Target, a DUF1127 domain-containing protein from Rhodobacterales: MASITTNTTTRDTFFANLRASVADAFRSAVQMRQYRATVTQLSALSTRELDDLGIARCEIKSVSRTAVYGI

Starting minibinder, 81 residues: PRELFRTVARVILQRFLRGPSHGYYYQRFRLRGIAAIIELRREGENIEVRMLVNGREYSAIFSADDEEAFLRFFVEVLANA

In silico complex, binder last:
């Protein structure tokens, strides 16, 4: 039973790790799409709207990265 | 314009959480012709938000971990302005 339990635990861990890896890849894809949309939307704001928000046009990508990824 | 409002809300919230604000944030802005003032204050594990739009004040309190609650609040205030 120990071998079967160990194999079951190892298999469950393997599938859990695989599921986590797929979820991470999916989340990364979603975040990239959100980033691109954020850049597009901020780029479409008028200069006045950006200025009121304290965003220079050269900062749009940096601001978008922080908004989506937190860094 | 709801997706735009949601995008701006994320920018503001991240500036509050990760910027030099240290528990207080104030911003006047204009978006799609709507002039607004937003104030964020950290209250322990919660965030108190106040928005002034068209002479009306809206307020709410959210968990600092609940980004979606803030985003919905911000979007609804502006979408109903």
């Amino acid at each position: 039973m120990a071998s079967i339990t160990t194999n079951t635990t190892t298999r469950d861990t393997f599938f859990a790790n695989l599921r986590a890896s797929v979820a991470d890849a999916f989340r990364s894809a979603v975040q990239m799409r959100q980033y691109r949309a954020t850049v597009t939307q901020l780029s479409a704001l008028s200069t006045r709207e950006l200025d009121d928000l304290g965003i220079a046009r050269c900062e749009i990508k940096s601001v978008s990265r922080t908004a989506v990824y937190g860094i | 314009p709801r997706e735009l409002f949601r995008t701006v809300a994320r920018v503001i919230l991240q500036r509050f959480l990760r910027g030099p604000s240290h528990g207080y944030y104030y911003q006047r802005f204009r978006l799609r012709g709507i002039a607004a003032i937003i104030e964020l204050r950290r209250e322990g594990e919660n965030i108190e938000v106040r928005m002034l739009v068209n002479g009306r004040e809206y307020s709410a309190i959210f968990s600092a971990d609940d980004e979606e609650a803030f985003l919905r609040f911000f979007v609804e205030v502006l979408a109903n302005a």

The target site is mostly helical, with nonpolar L42, L45, L53, I55, V63 and A67 alongside polar T38 and Q41 and charged R48, E49 and D52. The binder meets it mainly through its first helix and first strand. Structures and binding outcomes here all come from computation, not measurement. Each step modifies the best design so far, called the reference, and is compared with it.

## Step 1: The N-terminus

What does P1→S do at the binder's tip?

Prediction: The substitution is predicted to be neutral. Neither proline nor serine keeps a contact with the target, and the starting design remains the reference.

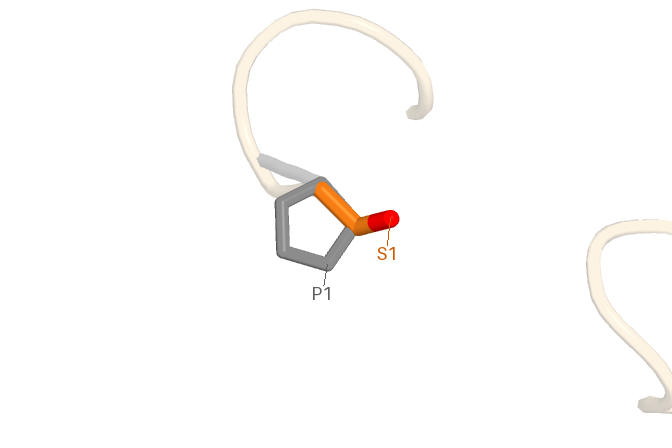
P1→S, with the old side chain gray and the new orange; target residues, blue in close-ups, are too distant to appear. Only one of the repeated predictions is pictured each time, with dashes for its possible hydrogen bonds; the description keeps to bonds found in a majority of the models.

## Step 2: Charges on the strand

How does R30→K/L31→E fare?

Prediction: Predicted affinity decreases sharply. In the reference, binder R30 lies near the like-charged target R48, and L31 rests against target L45. The variant cannot be placed reliably. Putting a carboxylate beside nonpolar L45 is a plausible cause, though the substitutions are not separated.

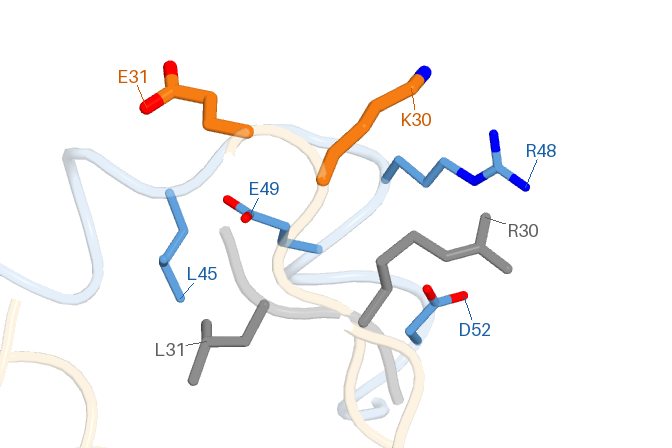
R30→K/L31→E overlaid on the reference pose, with target L45, R48, E49 and D52.

## Step 3: Amide to imidazole

What follows from Q27→H on the strand?

Prediction: It is expected to reduce affinity. Both side chains hydrogen-bond to the backbone of target D52 and lie against L53, so the contacts do not explain the loss.

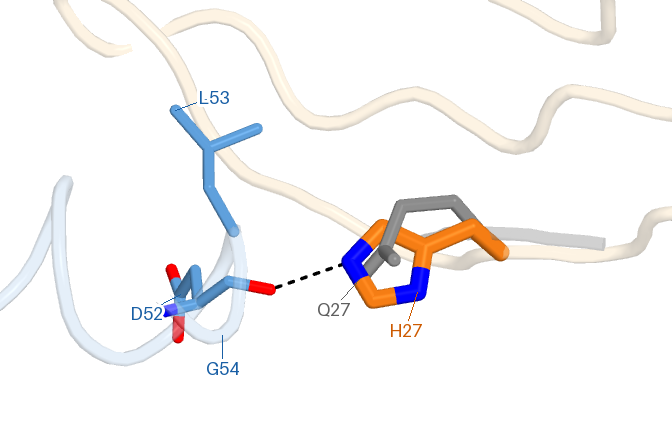
Q27→H beside target D52, L53 and G54.

## Step 4: Glycine and tyrosines

Does Q14→G/R30→Y/G33→Y help or hurt?

Prediction: Predicted affinity is lower. Binder Y30 replaces a like-charge pairing with packing against target R48, and its backbone hydrogen-bonds to D52. Loop position 33 still only grazes target E49. However, G14 gives up target T66 and A67, binder R18 loses its hydrogen bond to G70, and binder Q27 leaves L53. These losses may outweigh the gains, and glycine may also loosen the helix.

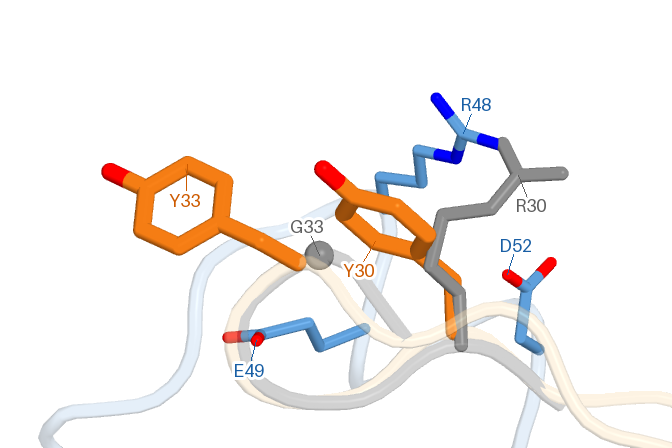
R30→Y/G33→Y near target R48, E49 and D52.

## Step 5: Leucine and tyrosines

What happens with V11→L/F29→Y/R32→Y?

Prediction: The combination is predicted to weaken binding greatly. In the reference, V11 meets target V63, F29 covers target D52 and L53, and the R32 backbone hydrogen-bonds to target E49. No dependable bound structure emerges for the variant. Extra bulk at 11 or 29 could disturb a close fit.

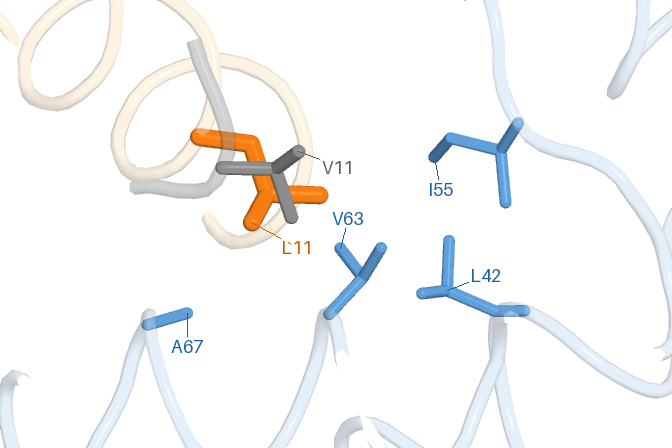
V11→L among target L42, I55, V63 and A67.

## Step 6: Early helix and loop

How does the binder respond to E3→Y/T7→D/G33→R?

Prediction: Predicted affinity is far lower. Positions 3 and 33 remain marginal, brushing target Q41 and E49 respectively. Binder T7 touches target T38 and L42 and hydrogen-bonds to Q41, whereas D7 keeps only T38. Aspartate is thus the likeliest culprit, as it lacks threonine's methyl group and brings charge toward a leucine.

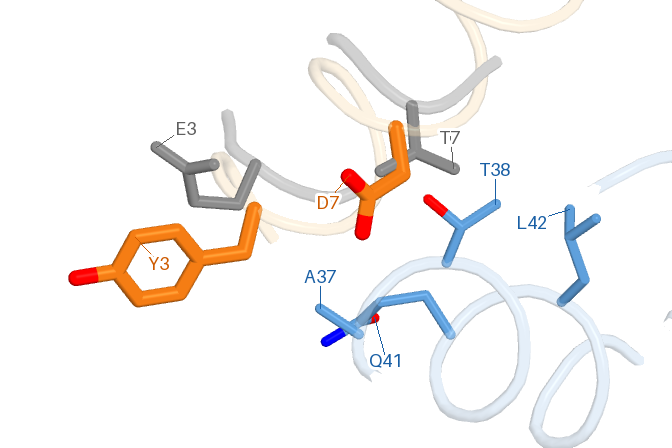
E3→Y/T7→D with target A37, T38, Q41 and L42.

## Step 7: Helix and strand together

Where does E3→H/Q14→L/F29→K lead?

Prediction: It is predicted to be strongly deleterious. The variant's placement is too uncertain to show new contacts. Binder E3 is peripheral in the reference, but Q14 meets target T66 and A67, and F29 meets D52 and L53. Trading that ring for a charge may remove important nonpolar packing.

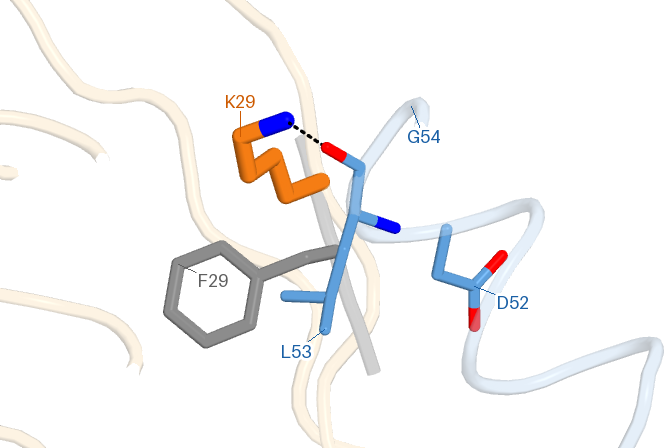
F29→K beside target D52, L53 and G54.

## Step 8: Isoleucine in the helix

What does R10→I do alone?

Prediction: It is predicted to weaken binding. Position 10 still touches target A67, and the binder's L4 backbone gains a hydrogen bond to Q41, but binder Q14 and Q27 lose packing with T66 and L53 respectively. Isoleucine branches close to the backbone, which may fit this helical position poorly.

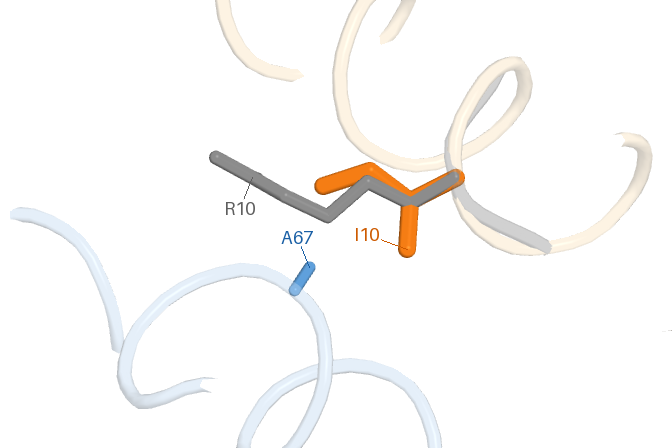
R10→I at target A67, with the reference binder overlaid on the new pose.

## Step 9: Removing an acid

How much does E3→H matter?

Prediction: Predicted affinity is about the same, and the reference stays. Either residue only brushes target Q41, which suggests that the charge here matters little.

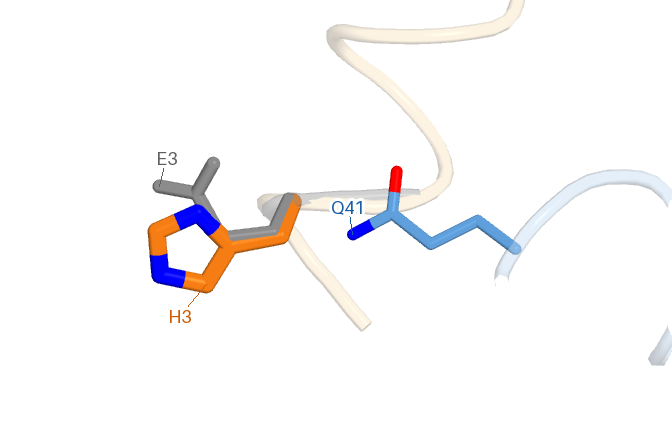
E3→H near target Q41.

## Step 10: Leucine in the helix

What about R10→L?

Prediction: Predicted affinity increases, and this variant becomes the reference. L10 retains target A67. Target Q41 gains packing from binder E3 and a hydrogen bond from the L4 backbone, but loses its bond to T7. Binder Q14 leaves target T66, and R15 loses its bond to target G54.

Since isoleucine also touches A67, nonpolar character alone cannot explain the gain. Leucine's shape or greater helix preference may make the difference.

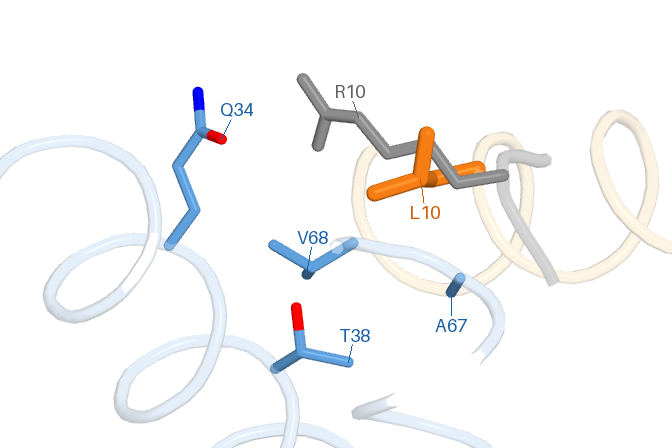
R10→L with target Q34, T38, A67 and V68.

## Step 11: Basic strand residues

How does Q27→R/F29→K compare?

Prediction: It is expected to reduce affinity greatly. Reference Q27 hydrogen-bonds to the target's D52 backbone and F29 lies on target L53, while the variant has no trustworthy docking arrangement. As in step 7, lysine may be a poor replacement for the ring, even with acidic D52 nearby.

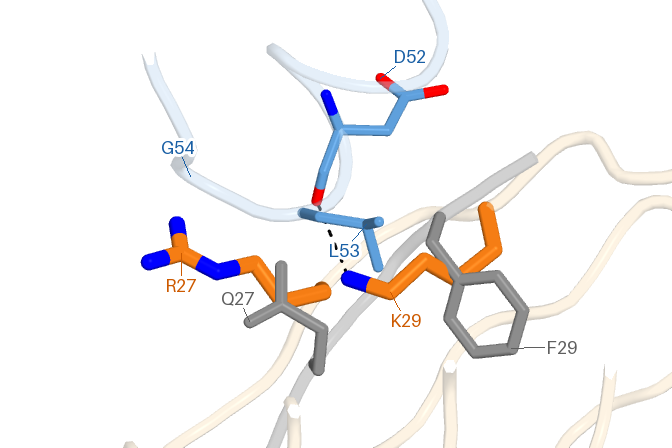
Q27→R/F29→K beside target D52, L53 and G54.

## Step 12: Hydroxyls and a lysine

What is the effect of Q14→S/Q27→K/L31→Y?

Prediction: The set is predicted to be beneficial, and all three substitutions carry forward. S14 keeps target A67, while K27 loses the D52 backbone bond and only skims the target. Y31 spans target L45 and E49, perhaps suiting this boundary between nonpolar and charged surface. Binder R28 gains a salt bridge to D52 and R15 regains its G54 bond, although R32 loses its bond to E49. No single substitution can take the credit.

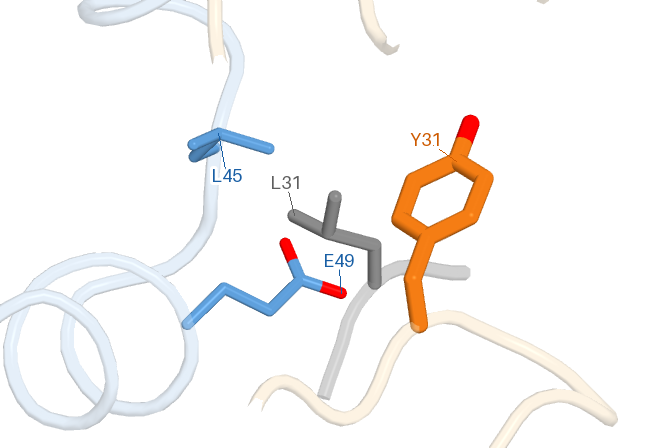
L31→Y against target L45 and E49.

## Step 13: Leucines and a tryptophan

Which way does S14→L/R15→W/F29→L move the design?

Prediction: Predicted affinity decreases steeply. In the reference, S14 touches target A67, R15 bonds to the target's G54 backbone, and F29 meets target L53. The variant's binding geometry is unresolved, so crowding on the helix and loss of the strand's ring both remain possible causes.

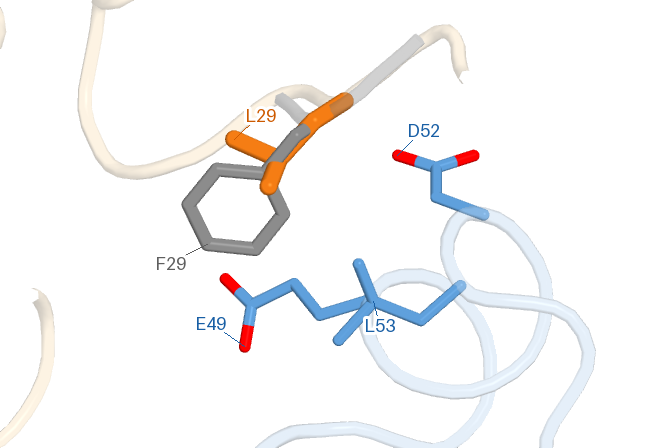
F29→L overlaid on the reference pose, with target E49, D52 and L53.

## Step 14: Charged to nonpolar

What comes of R15→F/K27→V?

Prediction: The pair is predicted to strengthen binding and gives the new reference. F15 exchanges a hydrogen bond to the target's G54 backbone for packing against I55 and V63. V27 settles onto target L53, which lysine hardly reaches. Burying more nonpolar surface probably helps, though each substitution's share is unknown.

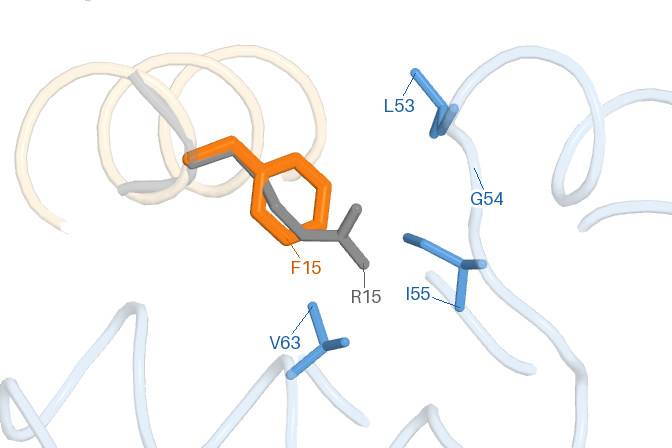
R15→F among target L53, G54, I55 and V63.

## Step 15: Helix, strand and loop

How does F15→K/F29→Y/R32→A fare?

Prediction: Predicted affinity is much lower. K15 bonds to the target's G54 backbone but abandons I55 and V63. Y29 keeps target L53, and A32 drops a faint contact with E49. The binder also loses R28's salt bridge to D52 and Y31's contact with L45. The restored hydrogen bond apparently cannot offset these losses.

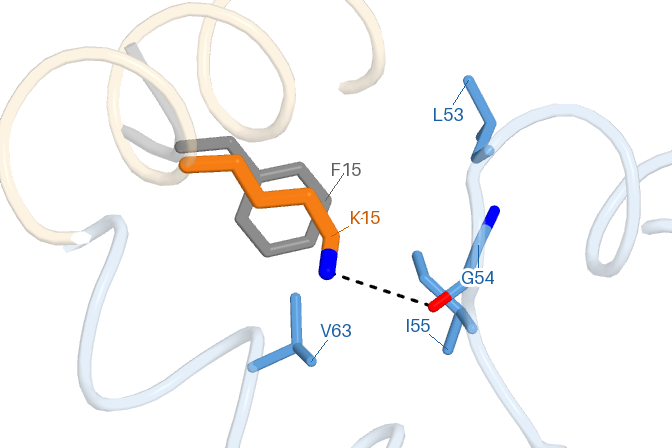
F15→K with target L53, G54, I55 and V63.

## Step 16: The helix's far end

Does R18→H change the picture?

Prediction: It is predicted to be neutral and is not kept. Histidine retains target G70 and adds T66, while binder R28 loses its salt bridge to D52. The effects may cancel, or both may be small.

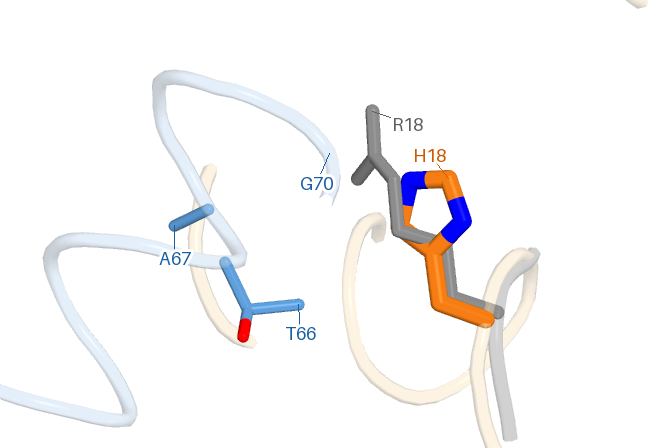
R18→H near target T66, A67 and G70.

## Step 17: One larger, one smaller

What does V11→L/R18→G do?

Prediction: It is expected to reduce affinity substantially. L11 touches target L42 and V63 just as valine does, but G18 lets go of target G70. Binder I12 also loses L53, and R28 loses its D52 salt bridge. Leucine may displace neighbouring packing, or glycine may fray the helix end.

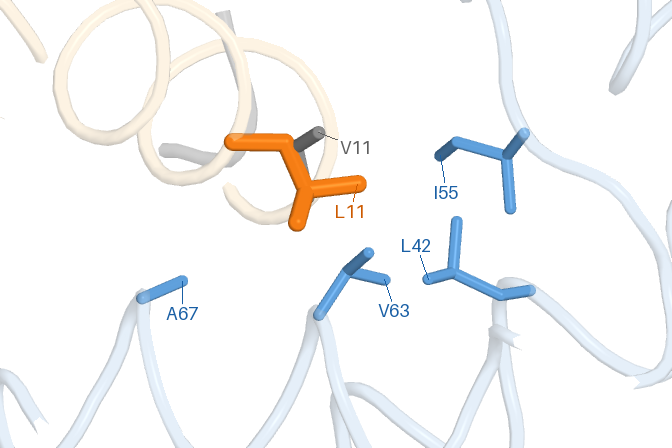
V11→L beside target L42, I55, V63 and A67.

## What this target wants

The best design comes from step 14. It carries R10→L/Q14→S/R15→F/Q27→V/L31→Y, and its predicted affinity is far higher than that of the start.

Final sequence: PRELFRTVALVILSFFLRGPSHGYYYVRFRYRGIAAIIELRREGENIEVRMLVNGREYSAIFSADDEEAFLRFFVEVLANA

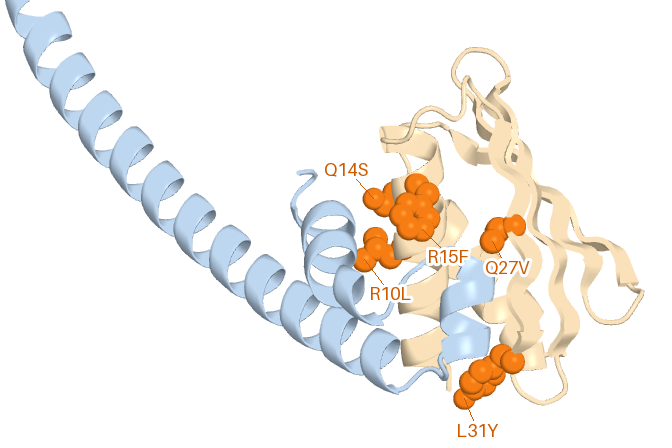
The final complex, with the target pale blue, the binder pale orange and side chains that differ from the start as orange spheres.

The predictions favor a largely nonpolar helix face. In the confidently modelled final interface, binder L4 and T7 cover the target's T38, Q41, L42 and L45, while binder V8 and I12 meet L53. Compact V11 sits against target L42 and V63, aromatic F15 against I55 and V63, and L10 and small S14 against A67. Binder position 18 reaches target G70 with either arginine or histidine.

On the strand, they favor V27 and F29 over target L53 and Y31 over L45, with binder R28 and R30 forming salt bridges to target D52. Binder positions 1 and 3 tolerate the single substitutions tried.

The predictions argue against isoleucine at 10 and histidine at 27. Evidence from combined substitutions, which is less certain, also discourages acids at 7 or 31, glycine at 14 or 18, lysine in place of F15, leucine at 11, and replacing F29 with lysine, leucine or tyrosine.